Client: The target is a helix-turn-helix domain family protein from Rhizobium leguminosarum: MISRMVDLVVIRVLRSWAAAQPAASGWLGGMAHPSIGRAMYAIHQNPARSWSVGDLAAKVAMSRSIFAERFTQVVGEAPLRYLTRWRMTLAADLLRSGSSVGEASRLCGYGSEAGFSRAFKIHYRQSPGGLHPRFDRSHAGDHDASIRKSATIQQTRS

The starting binder is a nanobody, numbered sequentially rather than by an antibody scheme: QVQLQESGGGLVQSGGSLRLSCAASRNTDNMFVRGWYRQAPGNQRELVASILFNGSKYYVDSVKGRFTISRDIAENTVYLQMNSLNPEDTAVYYCKGILFGVFDTEKYWGKGTQVTVSS

Predicted structure:
């Protein structure tokens, strides 16, 4: 099971990298960066963990500086920025799927709902409560949950 | 990549029951959300029920106590048991899976199965 998830992430990174390179060759495409793929897998499998750049670098047996440079080169953003964006993406999907703000906060690795809500609002320009399918106003005449579709972000990415 | 296939829809009288199934074409260990949505004619697709990777479940208020979401991990299948159906439950029911991608989550939908509840 774990090896299948590593294979999936590594394969996707390799294919994306090879497809994006105009001069990609068999050796370059086939030698895409498995260590960066393993770091991304670690983030995806444990998004709630308090990852540091050092923790991720150690996970793949690289120095901190080389890892940060290589990750940014391969992924297109710094490791902890990628972690934050990943957490916010998961949070939005959890909330739209009915998770409470408290549950989404914990599953995304935030120590408090307040800290989570601030990060979410910075990232999405709206509060996490607005994404939950349950409405937060009077409900006596409004039992149609489809009317509350405005609780979803206007356009989900992917 | 992943194909989701619903089954179990059909015509049923008010007060009746149906059980929907959503089979995935491959192992779904990396699906962190599985859910059921429905769309009546002229309406937008709405969430009905969901189950998270940790087993937490959500139901929209209109189906609480009547519908039960469950999963069989070994069969890569999610179920929706629908009891005490009424005509307002008439819709096309879709299953959804959300899994990890490289830079974002990936969302997969089934083709839908019709549920028709006659009065």
């Amino acid at each position: 099971m774990i090896s299948r998830m590593v294979d999936l992430v590594v394969i996707r990174v390799l294919r994306s990298w090879a497809a994006a390179q105009p001069a990609a060759s068999g050796w370059l495409g086939g030698m895409a960066h498995p260590s960066i793929g393993r770091a991304m897998y670690a983030i995806h499998q444990n998004p709630a963990r308090s990852w540091s750049v050092g923790d991720l670098a150690a996970k793949v047996a690289m120095s901190r500086s080389i890892f940060a440079e290589r990750f940014t080169q391969v992924v297109g953003e710094a490791p902890l920025r990628y972690l934050t964006r990943w957490r916010m993406t998961l949070a939005a999907d959890l909330l739209r799927s009915g998770s409470s703000v408290g549950e989404a906060s914990r599953l995304c690795g935030y120590g408090s709902e307040a800290g989570f809500s601030r990060a979410f609002k910075i990232h999405y320009r709206q509060s996490p409560g607005g994404l939950h399918p349950r409405f937060d106003r009077s409900h006596a005449g409004d039992h149609d949950a489809s009317i509350r579709k405005s609780a979803t972000i206007q356009q989900t990415r992917s | 990549q992943v194909q989701l296939q619903e089954s179990g829809g059909g015509l049923v009288q008010s007060g009746g029951s149906l059980r929907l199934s959503c089979a995935a074409s491959r192992n779904t260990d990396n699906m962190f959300v599985r859910g059921w949505y429905r769309q009546a004619p002229g309406n937008q697709r709405e969430l009905v029920a969901s189950i998270l990777f940790n087993g937490s479940k959500y139901y929209v208020d209109s189906v609480k106590g009547r519908f039960t979401i469950s999963r069989d991990i070994a069969e890569n299948t999610v179920y929706l048991q629908m009891n005490s159906l009424n005509p307002e439950d008439t819709a096309v029911y879709y299953c959804k899976g959300i899994l990890f991608g490289v830079f974002d989550t990936e969302k997969y939908w089934g083709k839908g199965t019709q549920v028709t509840v006659s009065s």

How does it sit?

Consultant: Every structure and outcome here comes from computation, not measurement. The binder's Phe32, Leu52 and Phe53 cover the target's helical Leu90, Leu94 and Leu107. In CDR2, Ser50 and Ser56 hydrogen-bond to the target's Ser97 backbone and Glu103, while Tyr58 rests on target Gly98, His132 and Pro133. CDR3 reaches the target's Met40, His44 and Trp86, and its Thr105 and Lys107 engage target Asp93.

Client: True or false: G101N, in CDR3, strengthens predicted binding.

Consultant: False; it weakens. Asparagine keeps glycine's backbone hydrogen bond to target His44, though the pose shifts. The contacts don't explain the loss.

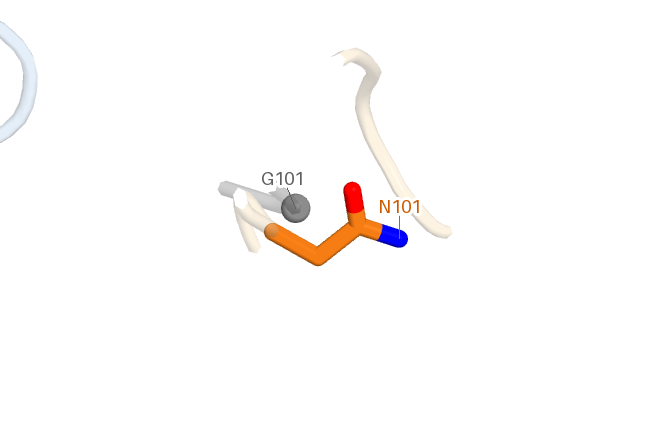
G101N, with no target residue near enough to draw; close-ups show old side chains gray, new ones orange and target residues blue. Dashes in these pictures mark polar contacts in a single prediction; the text goes by what most predictions agree on, which may be fewer bonds.

Client: Might S50D/Y58F/F103L/T105N be expected to bind more poorly?

Consultant: Yes, far more poorly, with no reliable pose. The substitutions alter the binder's partners for target Ser97, His132, Met40 and Asp93 at once, so none can be singled out.

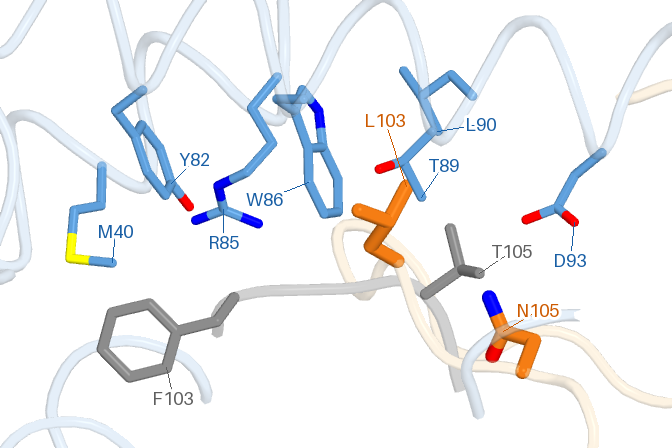
F103L/T105N overlaid on the incumbent's pose, near target Met40, Trp86 and Asp93.

Client: Assuming V102F were built, would it beat the incumbent?

Consultant: Probably not; they'd be even. This CDR3 valine touches target Val13 and bonds through its backbone to Tyr82. Phenylalanine instead meets target Leu14, Trp17 and Trp27, while binder Gly101 loses its His44 bond. Gains and losses may cancel.

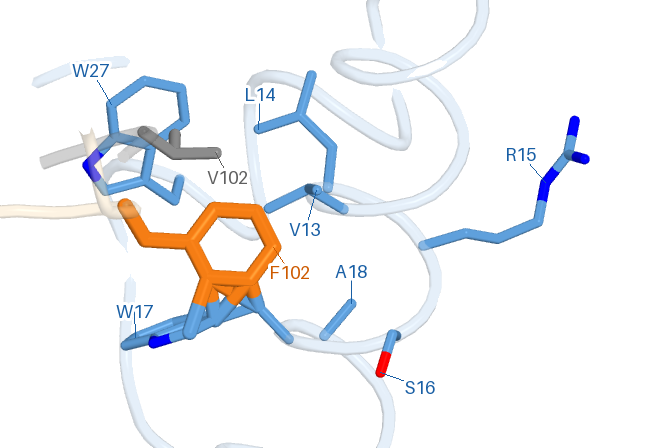
V102F with target Val13, Leu14, Trp17 and Trp27.

Client: True or false: F100V improves predicted binding.

Consultant: True, and it becomes the incumbent. In CDR3, phenylalanine lies against target His44, Trp86 and Leu90; valine keeps only Trp86, and binder Gly101's His44 bond goes. The pose shifts, so perhaps a smaller side chain lets the loop settle better.

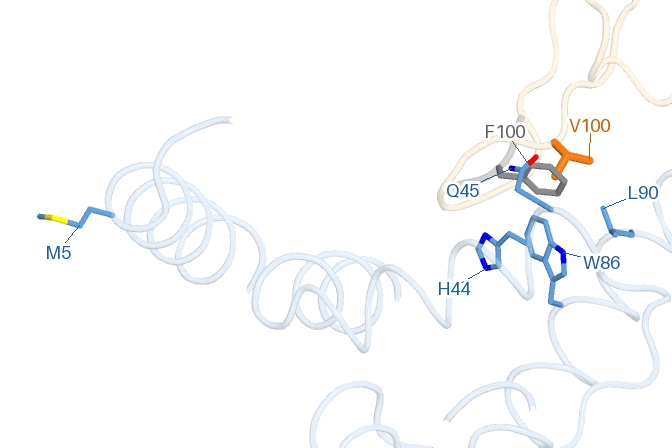
F100V with target His44, Trp86 and Leu90.

Client: Might G101N/V102F/F103G/D104K be expected to bind more poorly?

Consultant: No; it should bind better, and all four substitutions carry forward. Binder Phe102 now packs against target Trp27 and Met40, replacing a valine that only grazes His44. Position 103 gives up its own Trp27 contact, and its backbone bonds to His44. Asn101 and Lys104 touch little. Neither G101N nor V102F helps alone in the starting design, so context seems to matter.

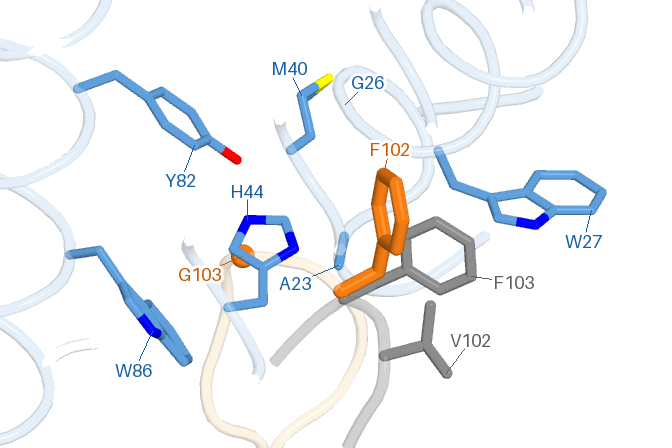
V102F/F103G with target Trp27, Met40 and His44.

Client: Would F32V/L52E/S56G/T105R, if built, beat the new incumbent?

Consultant: Probably not; it would fall far short, and no dependable pose emerges. It shrinks or charges the side chains covering target Leu90 and Leu94, and replaces hydrogen-bond partners of Glu103 and Asp93. Any of these could hurt.

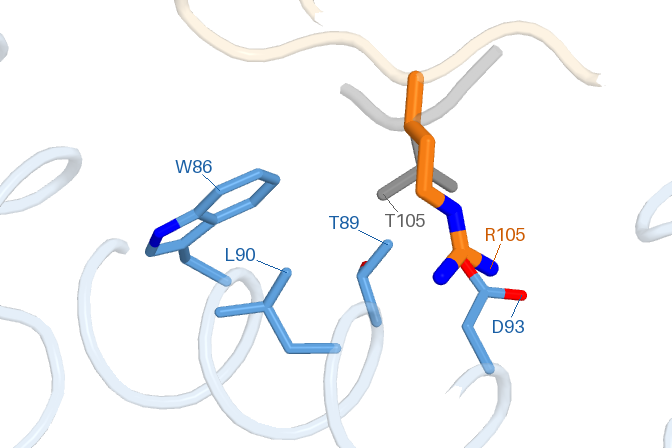
T105R overlaid on the incumbent's pose, near target Trp86 and Asp93.

Client: True or false: F53S/S56G/Y58W/T105V strengthens predicted binding.

Consultant: False; it is much weaker, with no trustworthy pose. The ring on target Leu107 goes, the one on His132 grows, and the hydroxyls serving Glu103 and Asp93 disappear, plausibly leaving those acids poorly partnered.

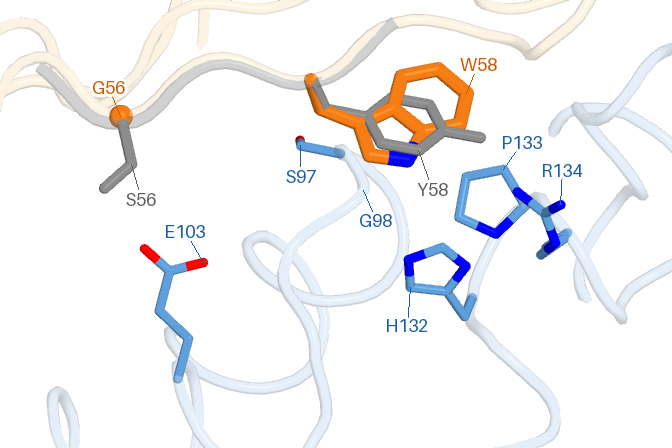
Y58W/S56G overlaid on the incumbent's pose, near target Glu103, His132 and Pro133.

Client: Might F53N/N54E/F102Y/G103V be expected to bind more poorly?

Consultant: Yes, much more poorly. The binder docks differently: positions 53 and 54 leave the area of target Leu107 for Asn46. Binder Tyr102 keeps Trp27 but not Met40, and Val103 lacks the His44 bond. Losing hydrophobic packing may unseat CDR2.

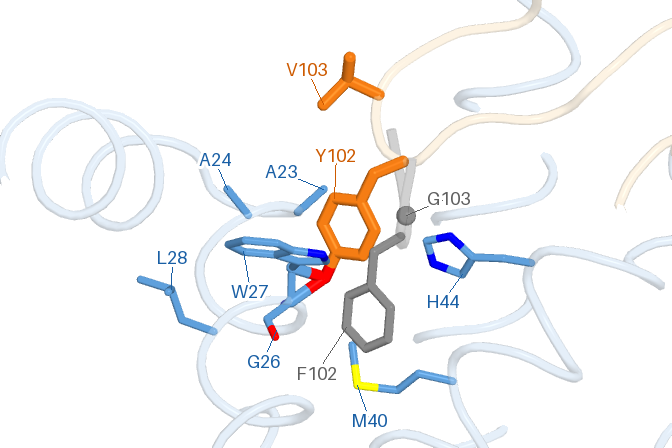
F102Y/G103V with target Trp27, Met40 and His44.

Client: Assuming K104V were built, would it beat the incumbent?

Consultant: Probably not; expect a tie. Both CDR3 side chains merely brush target Trp86, which suggests the lysine's charge contributes little.

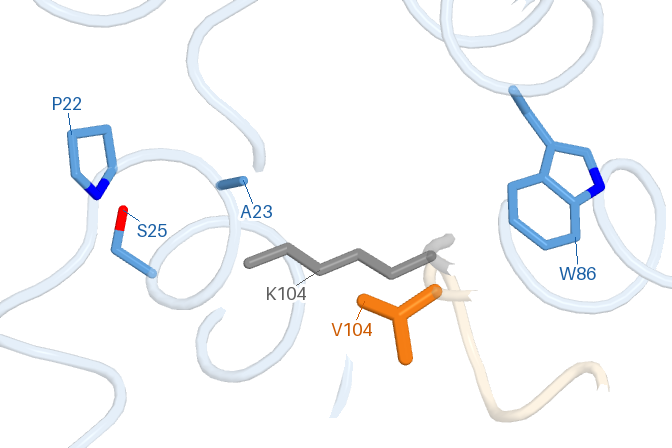
K104V with target Pro22, Ala23 and Trp86.

Client: True or false: S56H/N101Y/G103N/K104I improves predicted binding.

Consultant: False; it drops sharply. Binder His56 still bonds to target Glu103, and the His44 bond passes to binder Phe102, but the new CDR3 side chains make only glancing contact. As the pose shifts, binder Asp61 loses its salt bridge to target Arg134, and Thr105 its packing on Asp93. The damage may be indirect.

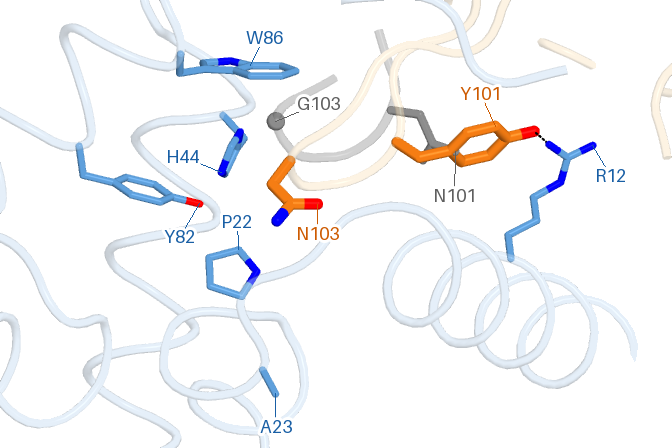
G103N/N101Y with target His44, Tyr82 and Trp86.

Client: Might L52Q/Y58W/F102E/G103V be expected to bind more poorly?

Consultant: Yes, by a wide margin, and its placement is uncertain. Polar glutamine and charged glutamate replace side chains packed on target Leu94, Trp27 and Met40, a likely mismatch, although the added bulk at binder positions 58 and 103 could also contribute.

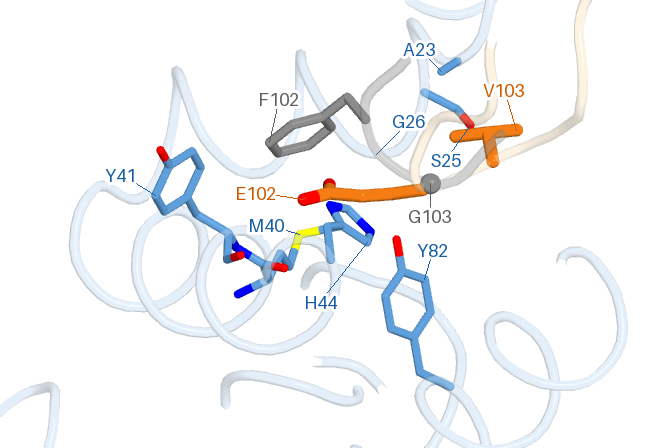
F102E/G103V overlaid on the incumbent's pose, near target Met40 and His44.

Client: If built, would Y58F/F102R/K104R/K107V beat the incumbent?

Consultant: Probably not; it would trail badly, with no convincing pose. Valine cannot keep the salt bridge to target Asp93, and arginine brings charge to the hydrophobic spot by Trp27 and Met40. Both are suspects, but neither is isolated.

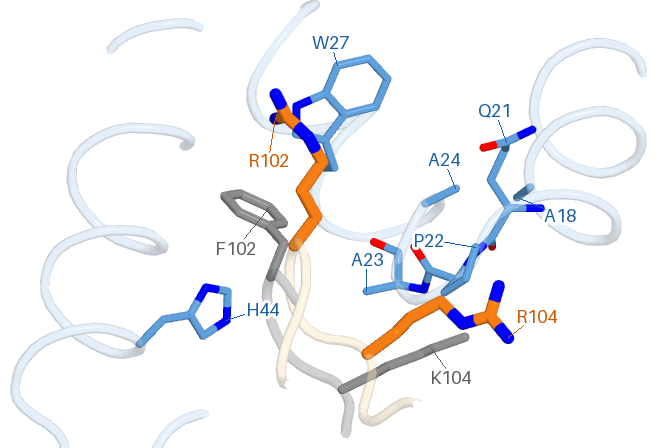
F102R/K104R overlaid on the incumbent's pose, near target Trp27 and His44.

Client: True or false: S50A/L52R/G103A/E106A strengthens predicted binding.

Consultant: False; it is far weaker and finds no clear pose. Binder Glu106 has no stable contact to lose. Likelier causes are the missing hydroxyl at target Ser97 and a charged arginine where leucine covers Leu94.

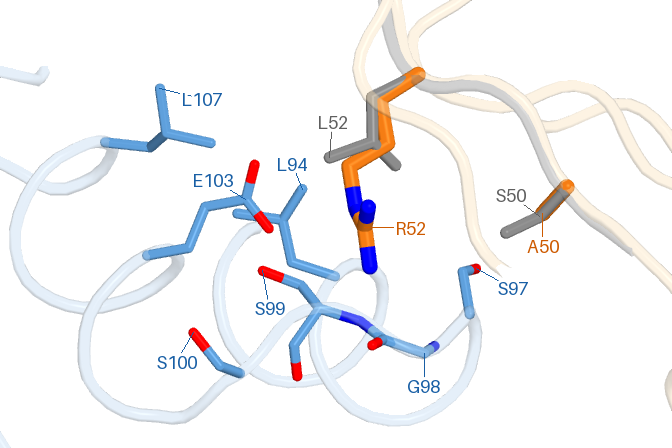
L52R/S50A overlaid on the incumbent's pose, near target Leu94, Ser97 and Glu103.

Client: Might K104V/T105N/E106K/K107Y be expected to bind more poorly?

Consultant: Yes, far more poorly. Binder Asn105 and Tyr107 both hydrogen-bond to target Asp93, but the salt bridge is gone, as is packing from position 105 on Trp86 and from binder Ser50 on Ser97. K104V alone is neutral, which points toward the other three. Neutral donors may not replace a charge here.

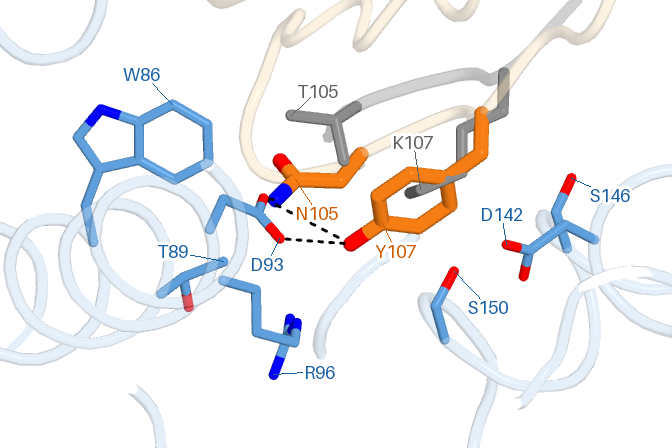
T105N/K107Y with target Trp86, Asp93 and Arg96.

Client: Assuming G103Y were built, would it beat the incumbent?

Consultant: Probably not; they'd be level. Tyrosine packs on target Trp27, and binder Phe102 takes over the backbone bond to His44. The loop apparently adjusts, so glycine is not essential.

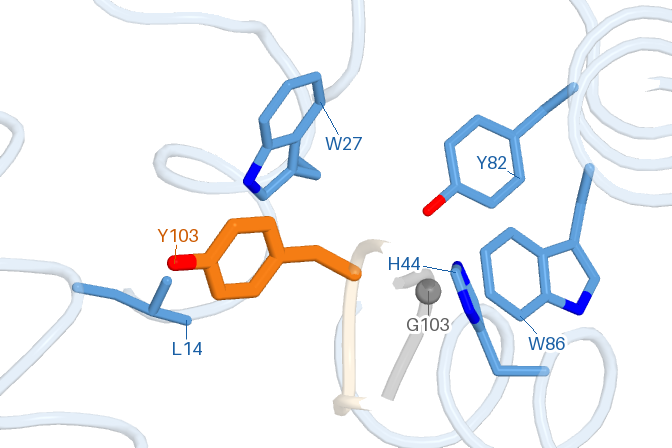
G103Y with target Trp27, His44 and Tyr82.

Client: True or false: I98R/K104E/T105I/K107R improves predicted binding.

Consultant: False; it falls steeply, leaving no credible pose. Three CDR3 residues contacting target Asp93 change together. Arginine could pair with that acid, but two may crowd it, and isoleucine cannot donate threonine's hydrogen bond.

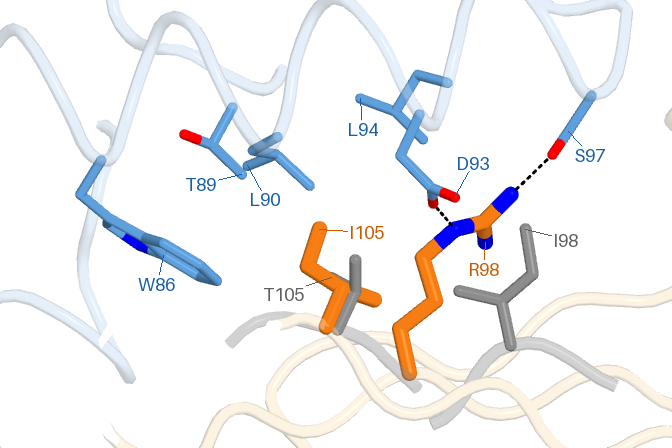
T105I/I98R overlaid on the incumbent's pose, near target Trp86, Leu90 and Asp93.

Client: Which design comes out best?

Consultant: The one carrying F100V/G101N/V102F/F103G/D104K, predicted to bind far better than the start, with moderate confidence in its interface: QVQLQESGGGLVQSGGSLRLSCAASRNTDNMFVRGWYRQAPGNQRELVASILFNGSKYYVDSVKGRFTISRDIAENTVYLQMNSLNPEDTAVYYCKGILVNFGKTEKYWGKGTQVTVSS

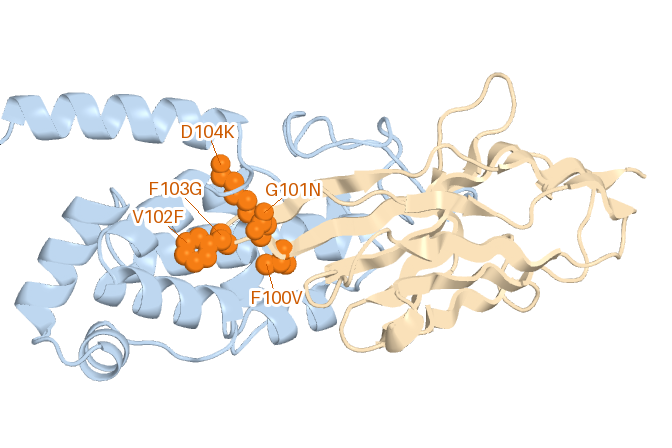
The final complex, target pale blue and binder pale orange, with changed side chains as orange spheres.

Client: What does this target want from a binder?

Consultant: The predictions favor hydrophobic residues at binder positions 32, 52 and 53, over the target's leucines, and Tyr58 against its His132 and Pro133. They favor Ser50 and Ser56 as hydrogen-bond partners for target Ser97 and Glu103, Asp61 opposite target Arg134, and Thr105 with a positive Lys107 at target Asp93.

CDR3 does best with a compact valine at 100 on target Trp86, phenylalanine at 102 on Trp27 and Met40, and a backbone bond to His44. Binder positions 103 and 104 tolerate some variation. The predictions discourage putting charge on the hydrophobic patches or stripping the target's acids of their partners, though those warnings rest on grouped substitutions.